Reshaping a nanobody against a DNA ligase family protein

The nanobody covered a mixed surface of strand, loop and helix on its target, an ATP-dependent DNA ligase family profile domain-containing protein (possibly one domain of it). Hydrophobic side chains lay there alongside charged ones. All structures and binding outcomes here were predicted by computer, and none was measured.

Target sequence: MGRRKPTGKSEFVLFDVYYEDGSRTSNRKVPSDVVGGLEGDEPARDFFEAQDREIAERSGRSRSPIQRIARSSTK

Starting nanobody, numbered sequentially along the chain: EVQLVESGGGLVQPGRSLTLSCAASGSTGSDYLDGWYRQAPGKQRELVAAIFSTATFYADSVKGRFTISRDNAKNSIYLQMNSLRPEDTALYYCARIDLLGASPRYWGQGTQVTVSS

A model of the two together, with the target as the first chain:
Amino acid sequence: MGRRKPTGKSEFVLFDVYYEDGSRTSNRKVPSDVVGGLEGDEPARDFFEAQDREIAERSGRSRSPIQRIARSSTK
Amino acid sequence: EVQLVESGGGLVQPGRSLTLSCAASGSTGSDYLDGWYRQAPGKQRELVAAIFSTATFYADSVKGRFTISRDNAKNSIYLQMNSLRPEDTALYYCARIDLLGASPRYWGQGTQVTVSS
């Protein structure tokens, strides 16, 4: 019987991010404090949009718009 | 090492406004999630507002009343608190997370806000 320990949820929640062009990224982290309120996980979408915008500004290349997000499987 | 110093707390009547400030030092990065948390006696610390880049996040209880902002040139984070209510009474903390680094979350010492008639 394995030792009980807290999951990794105390600091971050992991999401997979699906894009309109069919691509995706996985295991993207967001601080756990910004999700789980009345809006559920929608604040995480806003966070990833801001993160993608910052990367695009630095790289000069834009990513397709986000289609949806889902919490990563924890198994 | 990041140090955070809050200021701007005080005693105010319901319906009034306060502006909290948080001065950060020691770090020059731009990929921070900065936030204001509050803790009332006997309660858990809760997120009030957070800012990352152009995205802002608010607790449901403060939406429409509080506004978070950041001035990168001054390395400072602000919380404008309008239409204050007795339930906003708490010790308010500034926090900073470096999302791209391995740094832990940093906390200030807190500033007291008391809303009372």

Binder L33 in CDR1, F52 and F57 in CDR2, and I97 and L99 in CDR3 met a hydrophobic patch including target F12, P31, V34 and F47. Framework residues reached target D33, V34, L38 and E39. Each candidate carried swaps in the binder and was compared with the working design, the best so far.

The first candidate swapped F to L at position 52, where the ring had rested on target helix residues F47, A50 and Q51. This was computed to be unfavorable. No reliable pose emerged, perhaps because leucine could not cover the helix as a flat ring did.

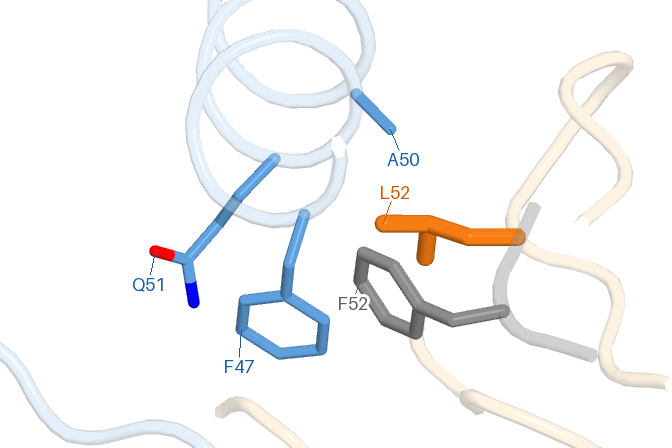
F to L at position 52 beside target F47, A50 and Q51, with the old side chain gray, the new one orange and target residues blue. The close-ups each come from a single predicted structure, whose polar contacts are dashed; the discussion ignores those that don't recur across predictions.

Next came F to Y at position 52, A to K at 55, F to W at 57 and L to P at 100. Binder F52 had lain on the helix and F57 on target V34, P43 and F47, while A55 grazed target D46 and A50 and L100 had no lasting contact. The set was computed to be strongly unfavorable. Without a dependable pose, no single swap could be blamed.

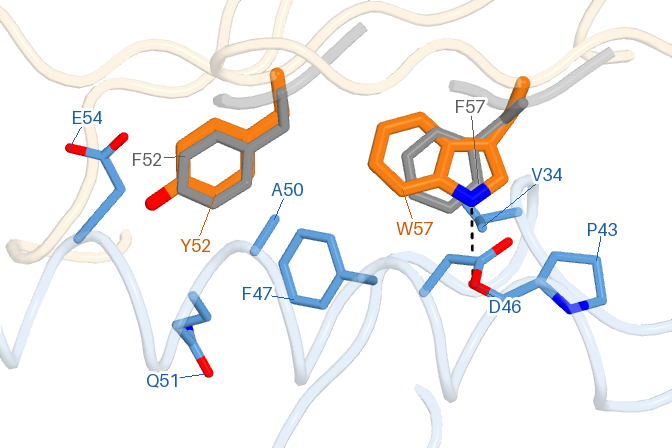
F to W at position 57 and F to Y at 52, near target V34, P43, F47 and Q51.

Another candidate paired S to D at position 53, which had hydrogen-bonded to target E54, with F to W at 57 on the hydrophobic patch. It was computed to be very unfavorable, and its placement was uncertain. Aspartate may have repelled E54, or tryptophan may have been too bulky.

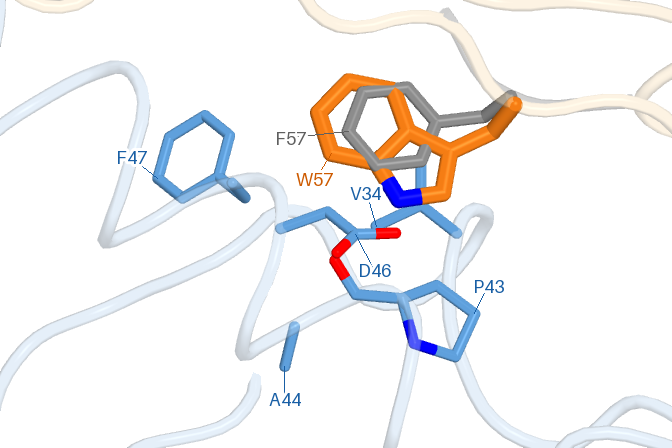
F to W at position 57, overlaid on the earlier pose near target V34, P43 and F47.

Swapping F to V at position 52 and A to P at 55 altered two residues facing target A50. The computed effect was strongly unfavorable, with no clear pose. Valine probably covered less surface, and proline may have bent CDR2.

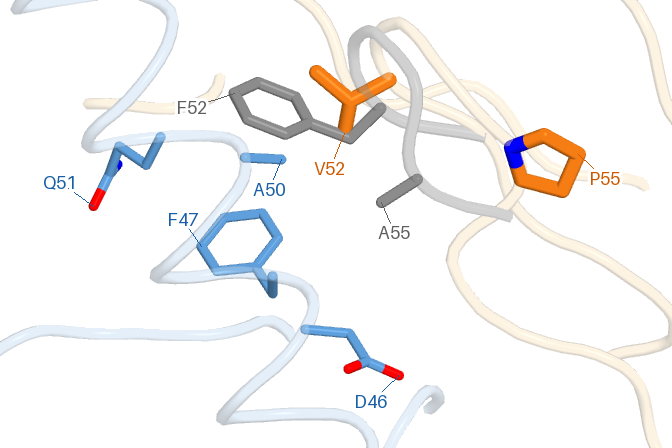
F to V at position 52 and A to P at 55, overlaid on the earlier pose near target D46, F47 and A50.

Both CDR2 rings touching target F47 were then replaced, by F to R at position 52 and F to L at 57. This was computed to be highly unfavorable. The binder could not be placed reliably, plausibly through loss of aromatic packing.

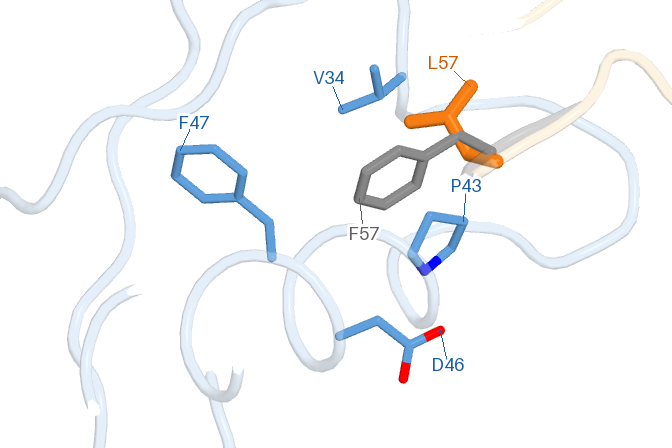
F to L at position 57, overlaid on the earlier pose near target V34, P43 and F47.

F to Y at position 52 was then tried alone, on the ring facing target F47, A50 and Q51. It was computed to be favorable and entered the working design. Tyrosine kept those contacts, while binder D31 lost its salt bridge to target R58, so the contacts did not explain the gain.

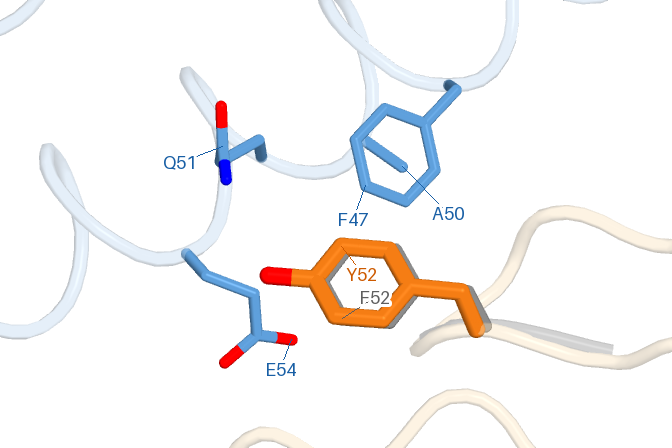
F to Y at position 52 beside target F47, A50, Q51 and E54.

The next candidate combined F to Y at position 57, I to Y at 97, S to G at 103 and R to M at 105. Binder F57 had sat on the hydrophobic patch, I97 had touched target F12 and P31, S103 had no stable partner, and R105 had paired with target D33. The result was computed to be strongly unfavorable, leaving the pose unresolved. Crowding or loss of the salt bridge could have contributed.

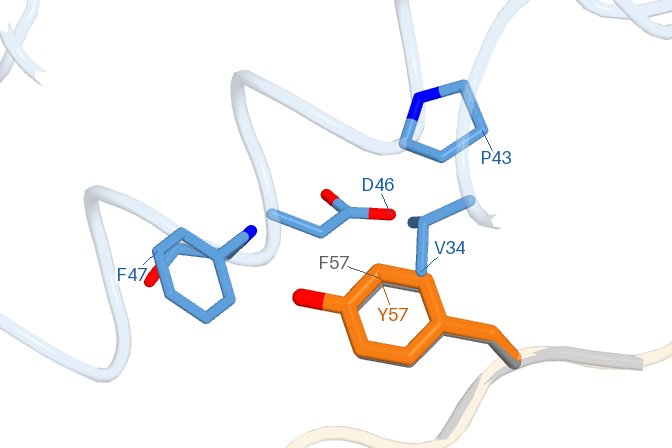
F to Y at position 57, overlaid on the earlier pose near target V34, P43 and F47.

L to D at position 100 changed a CDR3 residue with no persistent target contact. It was computed to be very unfavorable. No trustworthy pose resulted, and the contacts offered no explanation.

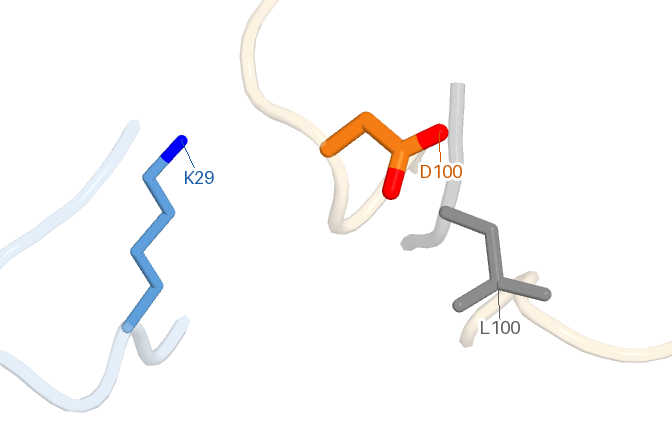
L to D at position 100 near target K29.

Four swaps followed together: D to S at position 31, I to L at 97, L to D at 100 and S to W at 103. Of the old residues, only I97 had steadily touched the target, at F12 and P31. Computed to be favorable, all four were carried forward. Binder W103 lay across target K29, V30, P31 and F47, while L97 kept only P31. Binder S31 and Y52 hydrogen-bonded to target E54 in place of binder S53, and binder D60 bonded to the backbone of target L38. Burying more surface and removing an acid near E54 probably helped, though neither was isolated. Binder D100 still had no steady partner, so its earlier cost was apparently offset or dependent on context.

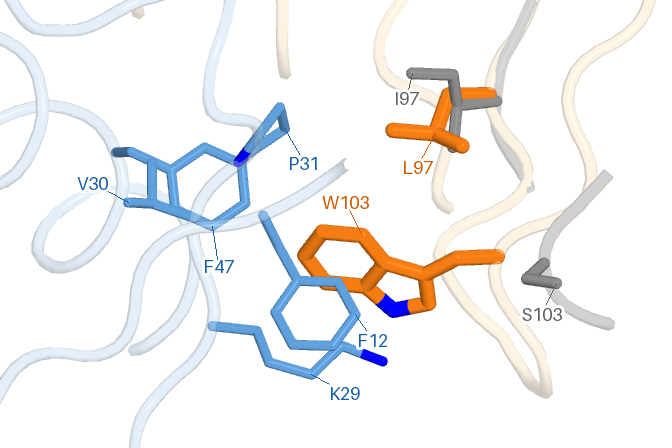
S to W at position 103 and I to L at 97 near target F12, K29, P31 and F47, with the old binder overlaid on the new pose.

Then came S to Y at position 30, Y to F at 52, T to V at 54 and A to D at 55. Binder Y52 and T54 had hydrogen-bonded to target E54 and R53 respectively, while S30 and A55 only brushed the helix. The combination was computed to be strongly unfavorable, with no settled pose. Losing both hydrogen bonds, or placing an acid near target D46, may have been responsible.

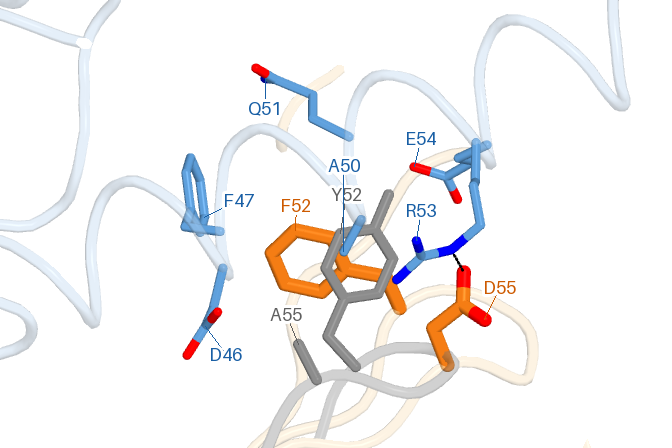
Y to F at position 52 and A to D at 55, near target D46, F47, A50 and E54.

R to E at position 105 reversed the charge that had formed a salt bridge with target D33. This lone swap was computed to be highly unfavorable. The pose became uncertain, most likely because attraction had turned into repulsion.

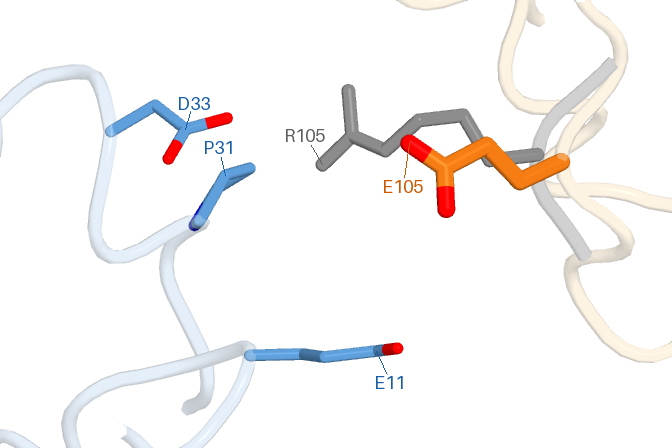
R to E at position 105, overlaid on the earlier pose near target E11, P31 and D33.

Y to F at position 52 and W to D at 103 changed a hydrogen-bond partner of target E54 and the ring covering target K29 to P31. The pair was computed to be unfavorable. Binder F52 still lay on the helix but lacked the bond, and D103 made no lasting contact. Either loss could have mattered.

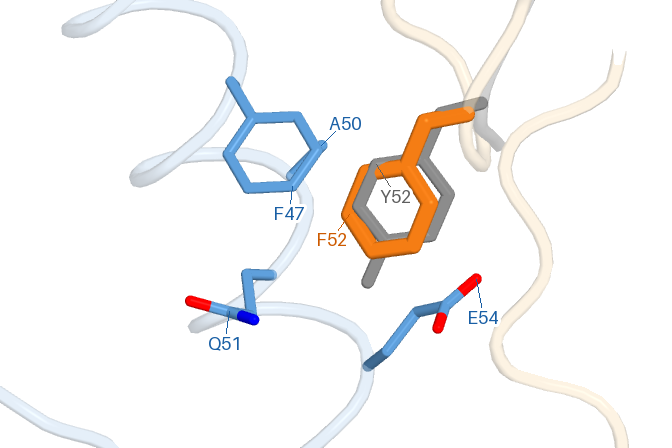
Y to F at position 52 beside target F47, A50, Q51 and E54.

Another candidate carried S to Y at position 31, Y to N at 52, F to Y at 57 and L to V at 99. The first two residues had bonded to target E54, and the last three had touched target F47. It was computed to be very unfavorable and gave no reliable pose, possibly because packing around F47 was disrupted.

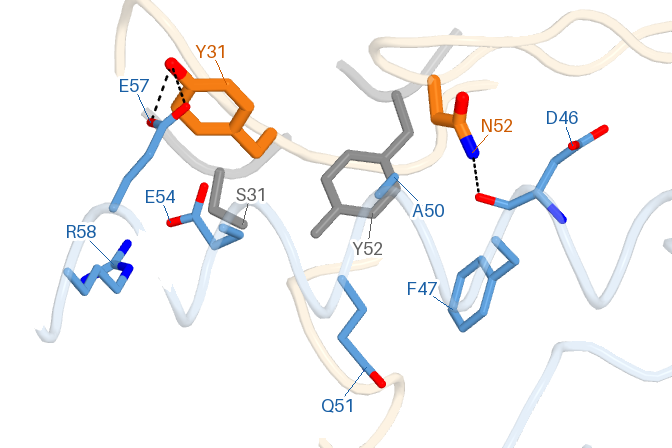
Y to N at position 52 and S to Y at 31, near target F47, E54 and R58.

S to K at positions 30 and 31 came with L to I at 33 and Y to G at 52. The serines had been near target E54, L33 against target P31 and F47, and Y52 on the helix. The computed outcome was strongly unfavorable, with placement unclear. Removing the ring was a plausible cause, though the CDR1 swaps may have shared the cost.

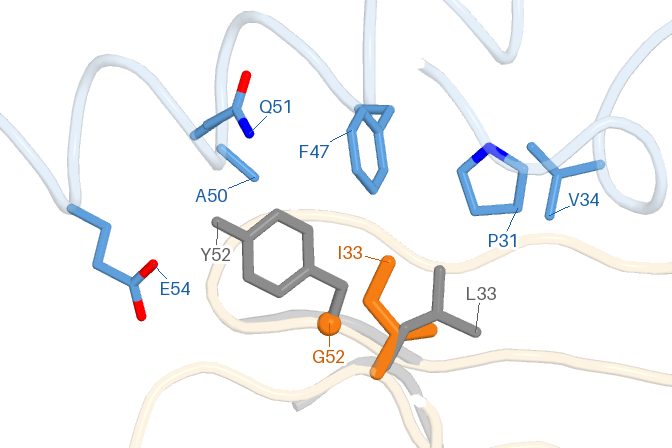
Y to G at position 52 and L to I at 33, overlaid on the earlier pose near target P31, F47 and E54.

The next set was L to W at position 33, L to I at 97, D to E at 100 and W to Y at 103. All the old residues except D100 had touched target P31. This was computed to be highly unfavorable. The pose shifted, binder Y103 had no steady contact, and binder S31 lost its bond to target E54, although binder R105 gained a salt bridge to target E11. Binder W33 still met target P31 and F47, but its bulk may have displaced the nanobody.

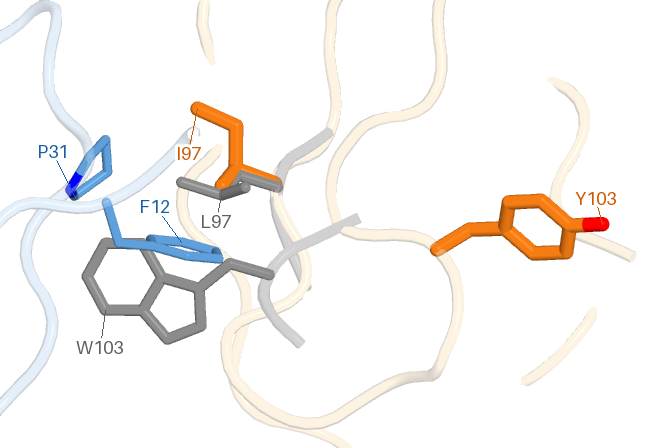
W to Y at position 103 and L to I at 97 near target F12 and P31, with the old binder overlaid on the new pose.

L to M at position 33 was paired with T to D at 54. The leucine had touched target P31 and F47, and the threonine had hydrogen-bonded to target R53. The pair was computed to be favorable and was kept. Binder M33 rested on target P31 and V34, D54 formed a salt bridge with target R53, and F57 also reached target D46. Charge pairing, methionine's flexibility or both may have helped.

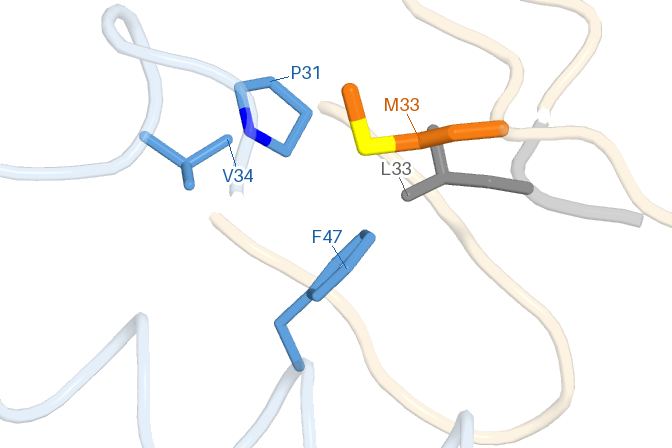
L to M at position 33 beside target P31, V34 and F47.

That candidate was the best overall, computed to be far more favorable than the start, with a confidently predicted interface. It had acquired S31, M33, Y52, D54, L97, D100 and W103.

Final sequence: EVQLVESGGGLVQPGRSLTLSCAASGSTGSSYMDGWYRQAPGKQRELVAAIYSDATFYADSVKGRFTISRDNAKNSIYLQMNSLRPEDTALYYCARLDLDGAWPRYWGQGTQVTVSS

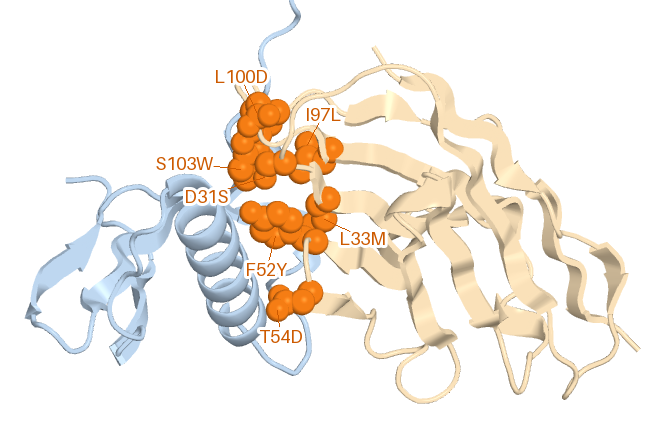
The whole final complex, with the target pale blue, the binder pale orange and side chains that differ from the start as orange spheres.

Against this target, the predictions favored aromatic and hydrophobic packing supported by matched charges. Binder position 52 did best with tyrosine, which covered the helix and eventually bonded to target E54. Phenylalanine stayed at 57, though its replacements were never tested alone. Tryptophan at 103, methionine at 33 and leucines at 97 and 99 completed the packing around target P31 and F47. Among polar positions, the favored design had a small hydrogen-bonding residue at 31 for target E54, an acid at 54 for target R53, and arginine at 105 for target D33. The contacts of framework Y37, L47, D60 and K63 went untested. The predictions most directly argued against losing the ring at 52, putting an acid at 105, or introducing aspartate at 100 by itself. Combined swaps also cautioned against replacing F57 or shrinking W103.